The binder covers a largely hydrophobic surface of an L,D-transpeptidase family protein from Nocardia beijingensis, formed by a strand near the end of the chain, a neighboring helix, and a shorter strand with the loop leading into it. All structures and binding outcomes here are computed, and none has been measured.

The target sequence is: MSREAHEGAAYTPEGTFALTEGFGRLPHAEAKLPYLAVDPSNNWWWVSDTESPLYNQRYRCAEGECPFDTTVSENLGRTDPQYNYALVIDYNRFPVVPKRGSAFFVHVEAGRPTAGCVAVGDDVMRTLLATLEPSRKPVIGMYAV

The starting minibinder, a helix and three strands, is: MSVEEVLEKLKKEYVKEVEESEDIADSYSLPLREIEVDDYRVFLGLFKRNGEKILILIPQPKQ

Here is the predicted structure of the unmutated complex.
Amino acid sequence: MSREAHEGAAYTPEGTFALTEGFGRLPHAEAKLPYLAVDPSNNWWWVSDTESPLYNQRYRCAEGECPFDTTVSENLGRTDPQYNYALVIDYNRFPVVPKRGSAFFVHVEAGRPTAGCVAVGDDVMRTLLATLEPSRKPVIGMYAV
Amino acid sequence: MSVEEVLEKLKKEYVKEVEESEDIADSYSLPLREIEVDDYRVFLGLFKRNGEKILILIPQPKQ
Repeated sequence: MSREAHEGAAYTPEGTFALTEGFGRLPHAEAKLPYLAVDPSNNWWWVSDTESPLYNQRYRCAEGECPFDTTVSENLGRTDPQYNYALVIDYNRFPVVPKRGSAFFVHVEAGRPTAGCVAVGDDVMRTLLATLEPSRKPVIGMYAV
Repeated sequence: MSVEEVLEKLKKEYVKEVEESEDIADSYSLPLREIEVDDYRVFLGLFKRNGEKILILIPQPKQ
């Protein structure tokens, strides 16, 4: 799993951030946010190449044909079970600033540490996807104590 | 109340509980609690990453 080179491993962005879209390896028919289906065969990436104009965005390309460094980026359909259901945390996205950090998600927990993402139970992820909707401008608050 | 006001209220209310918590699992979320404040249902969670305690609040409109 890739880490942001600039952010440092131990740093969590503090603040209130929009939850703008979801993605997942499993279907969620009740999702109200835009929801991107991912799987190992459809090659949706989250780009963490700080030299790429696609930094901190999703992009579809066959490995070997991608216009960014895939060794530091994530093929979203390959992360099981964490990306069975996920929500994108709108940090460093609009606008994107290179090297400020990328790939911050709320996702299914796998019983081990995350680098900066928020891991929750599968049932919580399914509830959030069924409940959050764009017209209500959903957010997540993350606060270091 | 706006969502920002709800978040500030909950942050203030739970900072002591967070500071005093000693059995937070490293790097994992615990099951999130759901509470109601004004017109929101809020998932509230606490986890620790690299020794830092992090309060998570995810408000959901009741309607």

Each variant is compared with the working design, the best so far, which is initially this starting sequence. Swaps always refer to binder residues.

Leu55Asn, applied to the third strand, yields a looser predicted binder. Either residue makes a backbone hydrogen bond with target Tyr143, so the contacts do not explain the loss. Asparagine is a poorer strand former than leucine and may support this pairing less well.

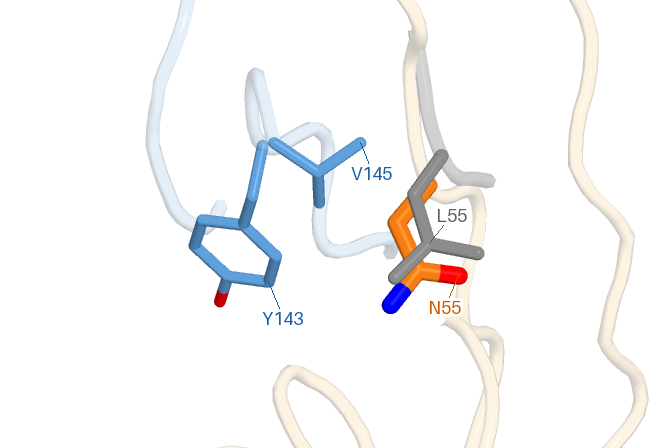
Leu55Asn is shown with target Tyr143 and Val145; in close-ups the old side chain is gray, the new one orange and target residues blue. The close-ups each come from a single predicted structure, whose polar contacts are dashed; some don't hold up in repeat predictions, and the text doesn't count them.

For Ile58Thr, on the same strand, the predicted verdict is a loss. Isoleucine rests against target Leu128 and Ile140, whereas threonine reaches only Ile140. Its hydroxyl is probably a poor match for these hydrocarbon neighbors.

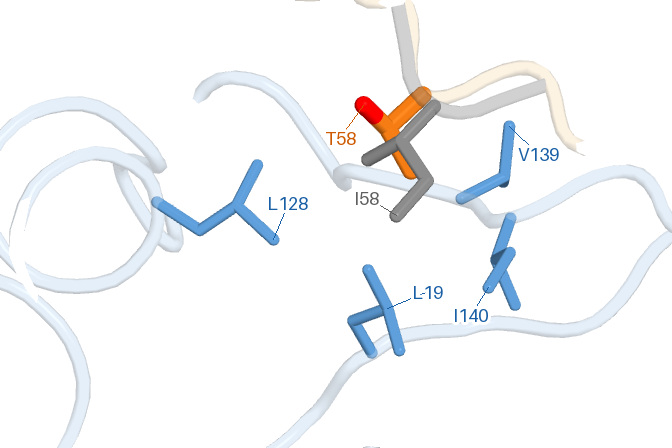
Ile58Thr is shown with target Leu19, Leu128, Val139 and Ile140.

Modeled next is Pro59Leu, which appears to enhance binding. Both side chains touch target Val139, but leucine adds a backbone hydrogen bond to it. Proline has no amide hydrogen to donate, so the swap likely extends the strand pairing while keeping a nonpolar contact. Leu59 joins the working design.

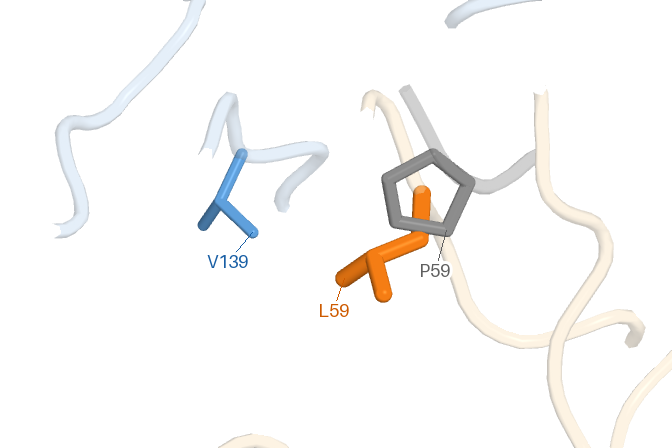
Pro59Leu is shown with target Val139.

Val15Arg, in the helix, makes the binder bind no differently in the prediction. Valine's contact with target Val145 disappears and arginine finds no lasting partner, but binder Val18 takes up Val145, perhaps compensating. The working design is unchanged.

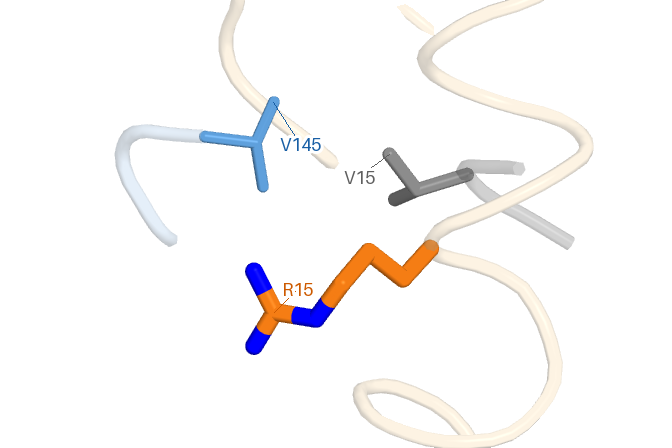
Val15Arg is shown with target Val145.

In terms of predicted binding, Val15Arg with Ser27Gly and Phe47Met is an improvement. Neither Ser27 nor Phe47 has a consistent target contact beforehand. Gly27, in the first strand, now pairs its backbone with target Thr114, while Met47, in the second, grazes target Cys117 and Val118, and Arg15 only brushes target Val145. Binder Ser29 takes over from Leu30 in bonding to the backbone of target Ala119. Since Val15Arg alone is neutral, the gain probably involves the other swaps, which cannot be separated. All three are carried forward.

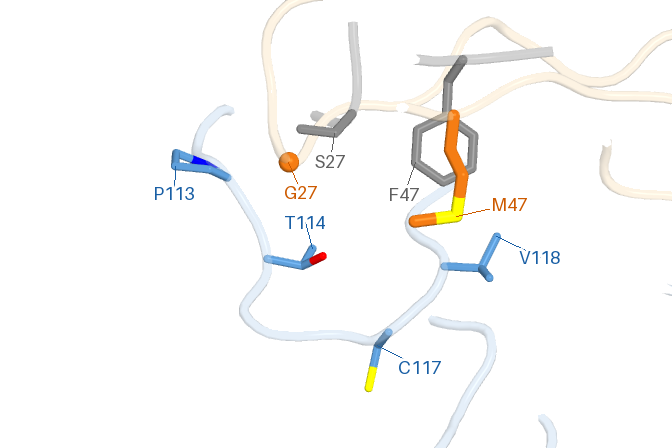
Ser27Gly and Phe47Met are shown with target Pro113, Thr114, Cys117 and Val118.

The Pro31Met variant's predicted affinity increases. Proline, in the first strand, has no stable hold on the target, whereas methionine lies against target Val120 and Val124, replacing binder Leu32 there. A long, flexible, nonpolar side chain plausibly fits these valines well. Met31 enters the working design.

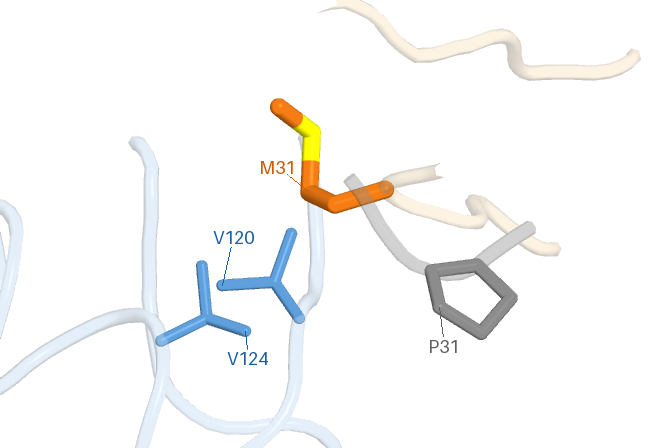
Pro31Met is shown with target Val120 and Val124.

Val3Phe, Val18Phe and Lys62Arg together yield a looser binder in the model. In the helix, Phe3 reaches target Thr16 and Val139, where valine only skims the latter, and Phe18 keeps the contact with target Val145. Arg62 retains the backbone bond to target Arg136. However, binder Leu7 leaves target Thr16 and binder Leu57 loses target Tyr143. The bulky rings may disturb the helix's seating, though no swap is isolated.

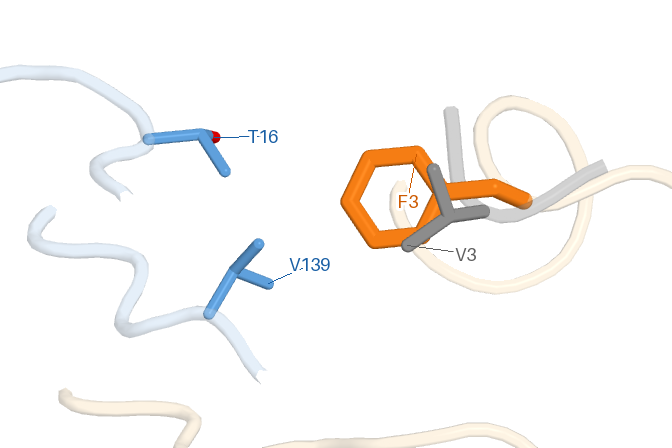
Val3Phe is shown with target Thr16 and Val139.

For Arg49Met, Ile58Val and Gln60Glu, the computed verdict is neutral, and none is kept. Met49, in the second strand, trades hydrogen bonds to target Thr114 for broader contact along target Ala10 to Thr12. Val58 keeps target Leu132 and Ile140 but loses Leu19 and Leu128. Glu60 retains a bond to the backbone of target Glu133 while dropping that to Thr131. A smaller nonpolar residue seems tolerable at 58, although opposing effects could cancel.

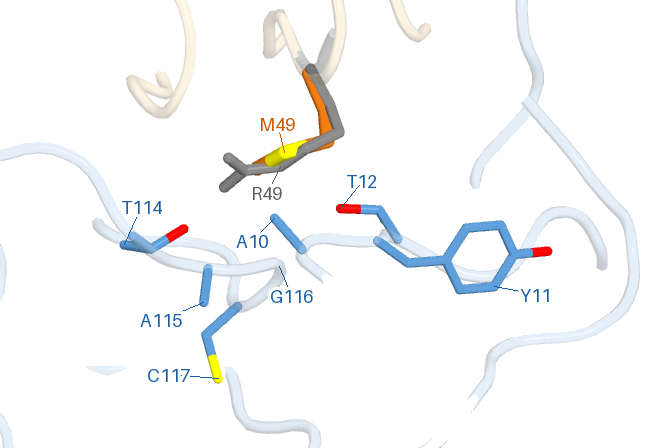
Arg49Met is shown with target Ala10, Tyr11, Thr12, Thr114 and Ala115.

Glu52His, when modeled, appears to leave binding unaffected and is not adopted. Glutamate, at the start of the third strand, touches target Met1 and hydrogen-bonds to its backbone, and histidine does neither. A chain end is often mobile, which may make this contact worth little.

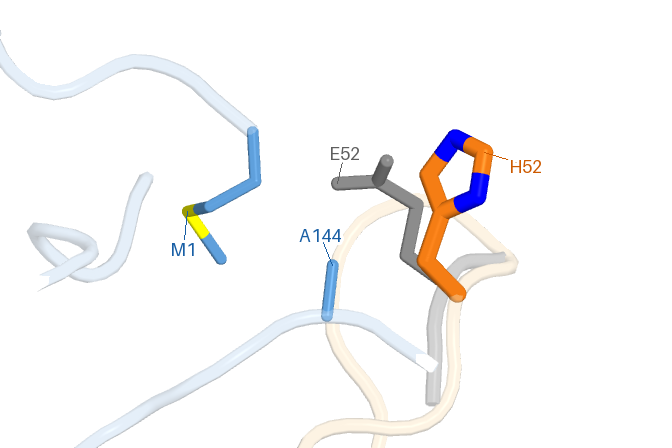
Glu52His is shown with target Met1 and Ala144.

Ser29Ile is predicted to make the binder bind worse. Serine hydrogen-bonds to the backbone of target Ala119. Isoleucine bonds there through its own backbone and touches target Val120, but binder Gly27 loses its pairing with target Thr114. The serine hydroxyl may hold the first strand in a position that extra nonpolar contact cannot make up for.

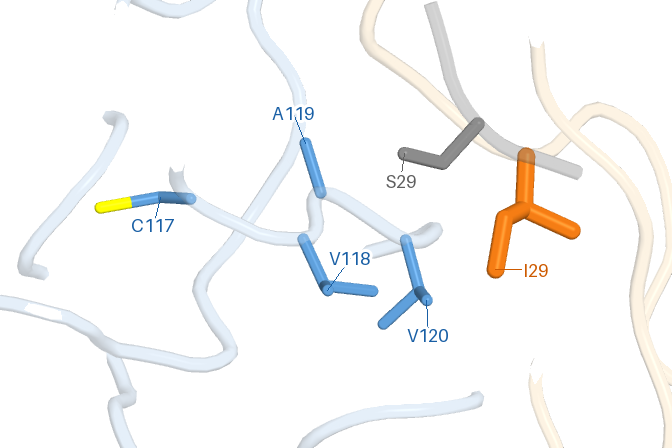
Ser29Ile is shown with target Cys117, Val118, Ala119 and Val120.

Asn50Val with Lys53Pro and Leu55Asp is a large step backward in predicted binding. Val50, in a loop, loses asparagine's bond to the backbone of target Ala10. Pro53 and Asp55 keep their backbone bonds to target Val145 and Tyr143, but binder Val18 and Glu19 let go of Val145. Proline and aspartate both favor strands poorly, which echoes Leu55Asn, though the blame cannot be divided.

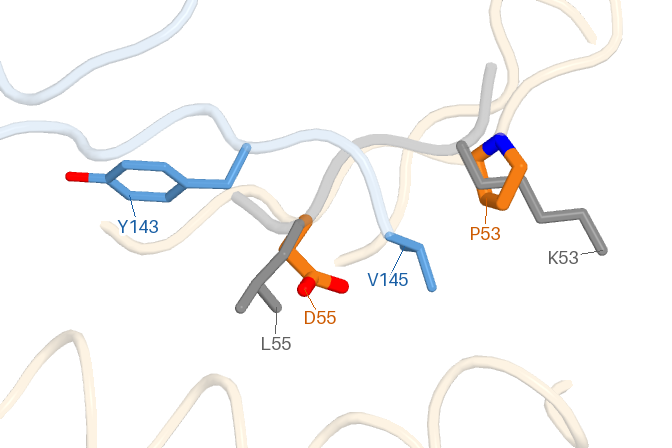
Leu55Asp and Lys53Pro are shown with target Tyr143 and Val145.

The Ile58Arg variant's computed affinity decreases sharply. Arginine still reaches target Leu19, Leu128 and Leu132 but loses Ile140, and binder Phe43 comes away from Thr127 and Thr131 on the target helix. Placing a long, charged side chain in this hydrophobic pocket is probably costly and disruptive to its neighbors.

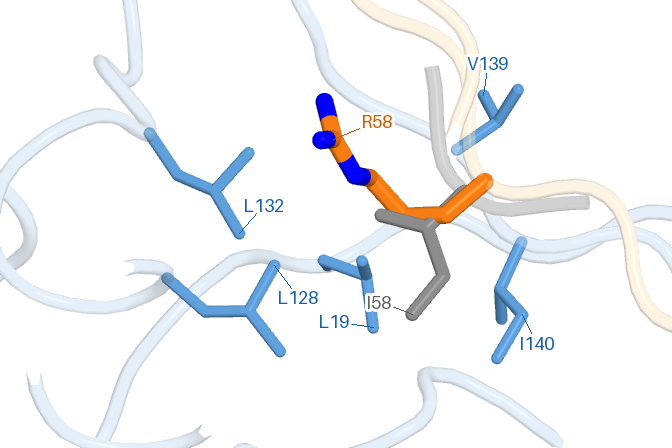
Ile58Arg is shown with target Leu19, Leu128, Leu132 and Ile140.

Arg49Lys yields a binder predicted to match the working design, which stays as it is. Like arginine, lysine touches target Ala115 and bonds to the backbone of Thr114, while shifting from target Tyr11 to Ala10. These loops seem to accept more than one long side chain.

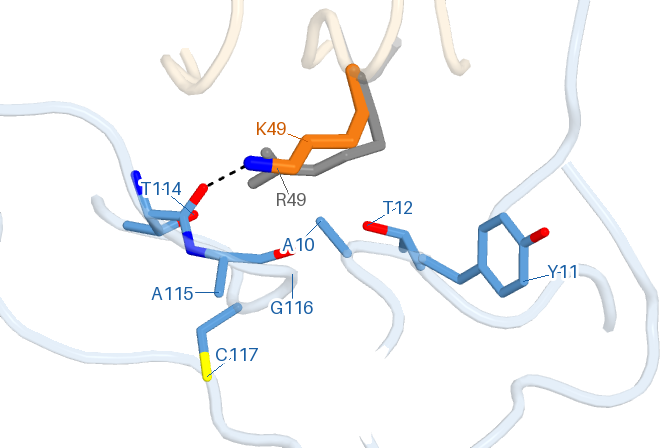
Arg49Lys is shown with target Ala10, Tyr11, Thr114 and Ala115.

For Ser29Val, Arg49Lys and Pro61Lys, the modeled verdict is a loss. Val29 contacts target Val118 through Val120 and pairs with the Ala119 backbone, but binder Gly27 and Tyr28 lose their bonds to target Thr114 and Gly111. Lys49 still bonds to target Thr114, and Lys61, ending the third strand, stays on target Arg136. The resemblance to Ser29Ile suggests position 29, without excluding Lys61.

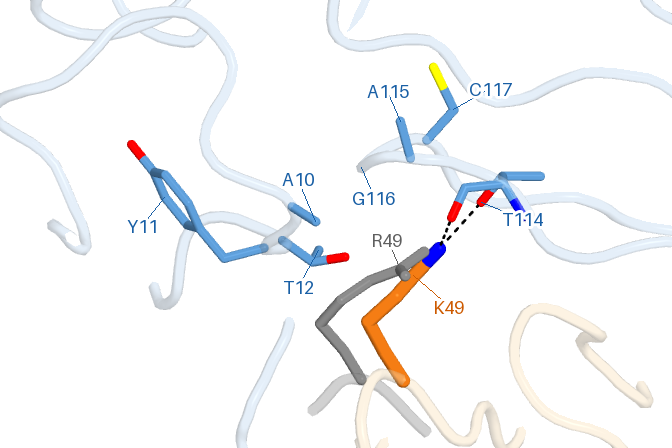
Arg49Lys is shown with target Ala10, Tyr11, Thr12, Thr114 and Ala115.

Modeled together, Ser29Leu, Phe43Thr and Pro61Glu appear to impair binding. Leu29 gives up target Ala119, and Thr43, in the second strand, loses phenylalanine's hold on target Thr127, Leu128 and Thr131. Glu61 remains on target Arg136. Either lost contact could account for the result.

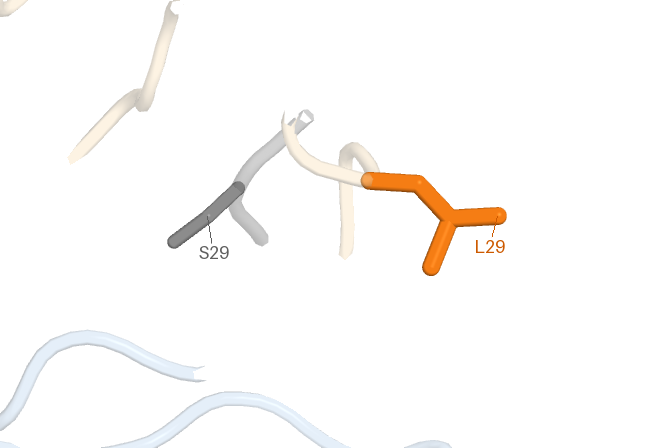
Ser29Leu is shown with the old binder laid onto the new pose, and no target residue is close enough to be drawn.

Leu7Phe, Glu52Tyr and Leu59Asn are predicted to make the binder bind far worse. Phe7, in the helix, extends from target Thr16 onto Val139, Gly141 and Tyr143, while Tyr52 loses target Met1. Asn59 keeps the backbone bond to target Val139 but no longer nestles against it. Because the Met1 contact looks dispensable in Glu52His, crowding at 7 or polarity at 59 is the likelier cause.

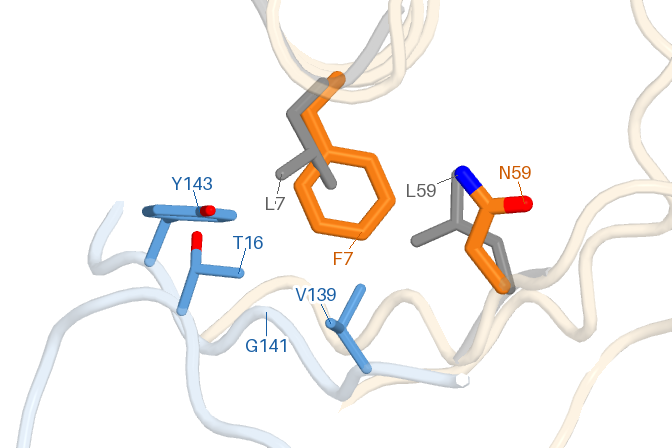
Leu7Phe and Leu59Asn are shown with target Thr16, Val139, Gly141 and Tyr143.

In predicted binding, Ser29Ala with Met31Gln and Glu52Ile is a step backward. Ala29 bonds to target Ala119 only through its backbone, Gln31 loses target Val120 and Val124, and Ile52 moves from target Met1 to Ala144. Losing the hydroxyl and the methionine could each contribute.

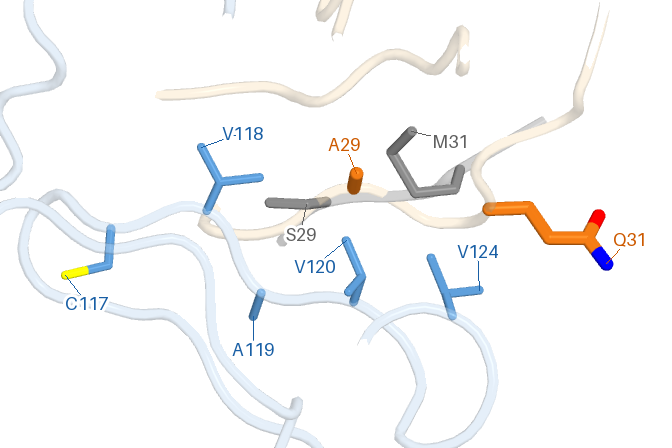
Ser29Ala and Met31Gln are shown with target Val118, Ala119, Val120 and Val124.

The best design overall is the working design reached with Pro31Met, which also carries Val15Arg, Ser27Gly, Phe47Met and Pro59Leu. It is predicted to bind far better than the starting design, with a confidently modeled interface.

Its sequence is: MSVEEVLEKLKKEYRKEVEESEDIADGYSLMLREIEVDDYRVFLGLMKRNGEKILILILQPKQ

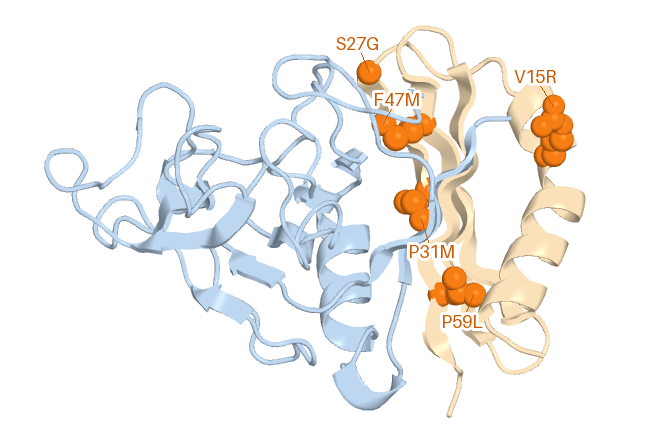
The whole final complex is shown with the target pale blue, the binder pale orange and side chains that differ from the start as orange spheres.

The predictions favor a binder that pairs its third strand along target Val139 to Val145 through positions 53, 55, 57 and 59, with leucine at 55 and 59. They favor isoleucine, or possibly valine, at 58 for the pocket of target Leu19, Leu128, Leu132 and Ile140, and methionine at 31 for target Val120 and Val124. Serine at 29 holds target Ala119, and every variant replacing it fares worse. Gly27 against target Thr114 and Phe43 against the target helix are worth retaining, though neither is tested alone. Binder positions 15, 49 and 52 look more forgiving. The changes to avoid are polar or charged side chains at 55 and 58, proline at 31 or 59 and, less certainly, asparagine at 59 and added aromatic bulk on the helix.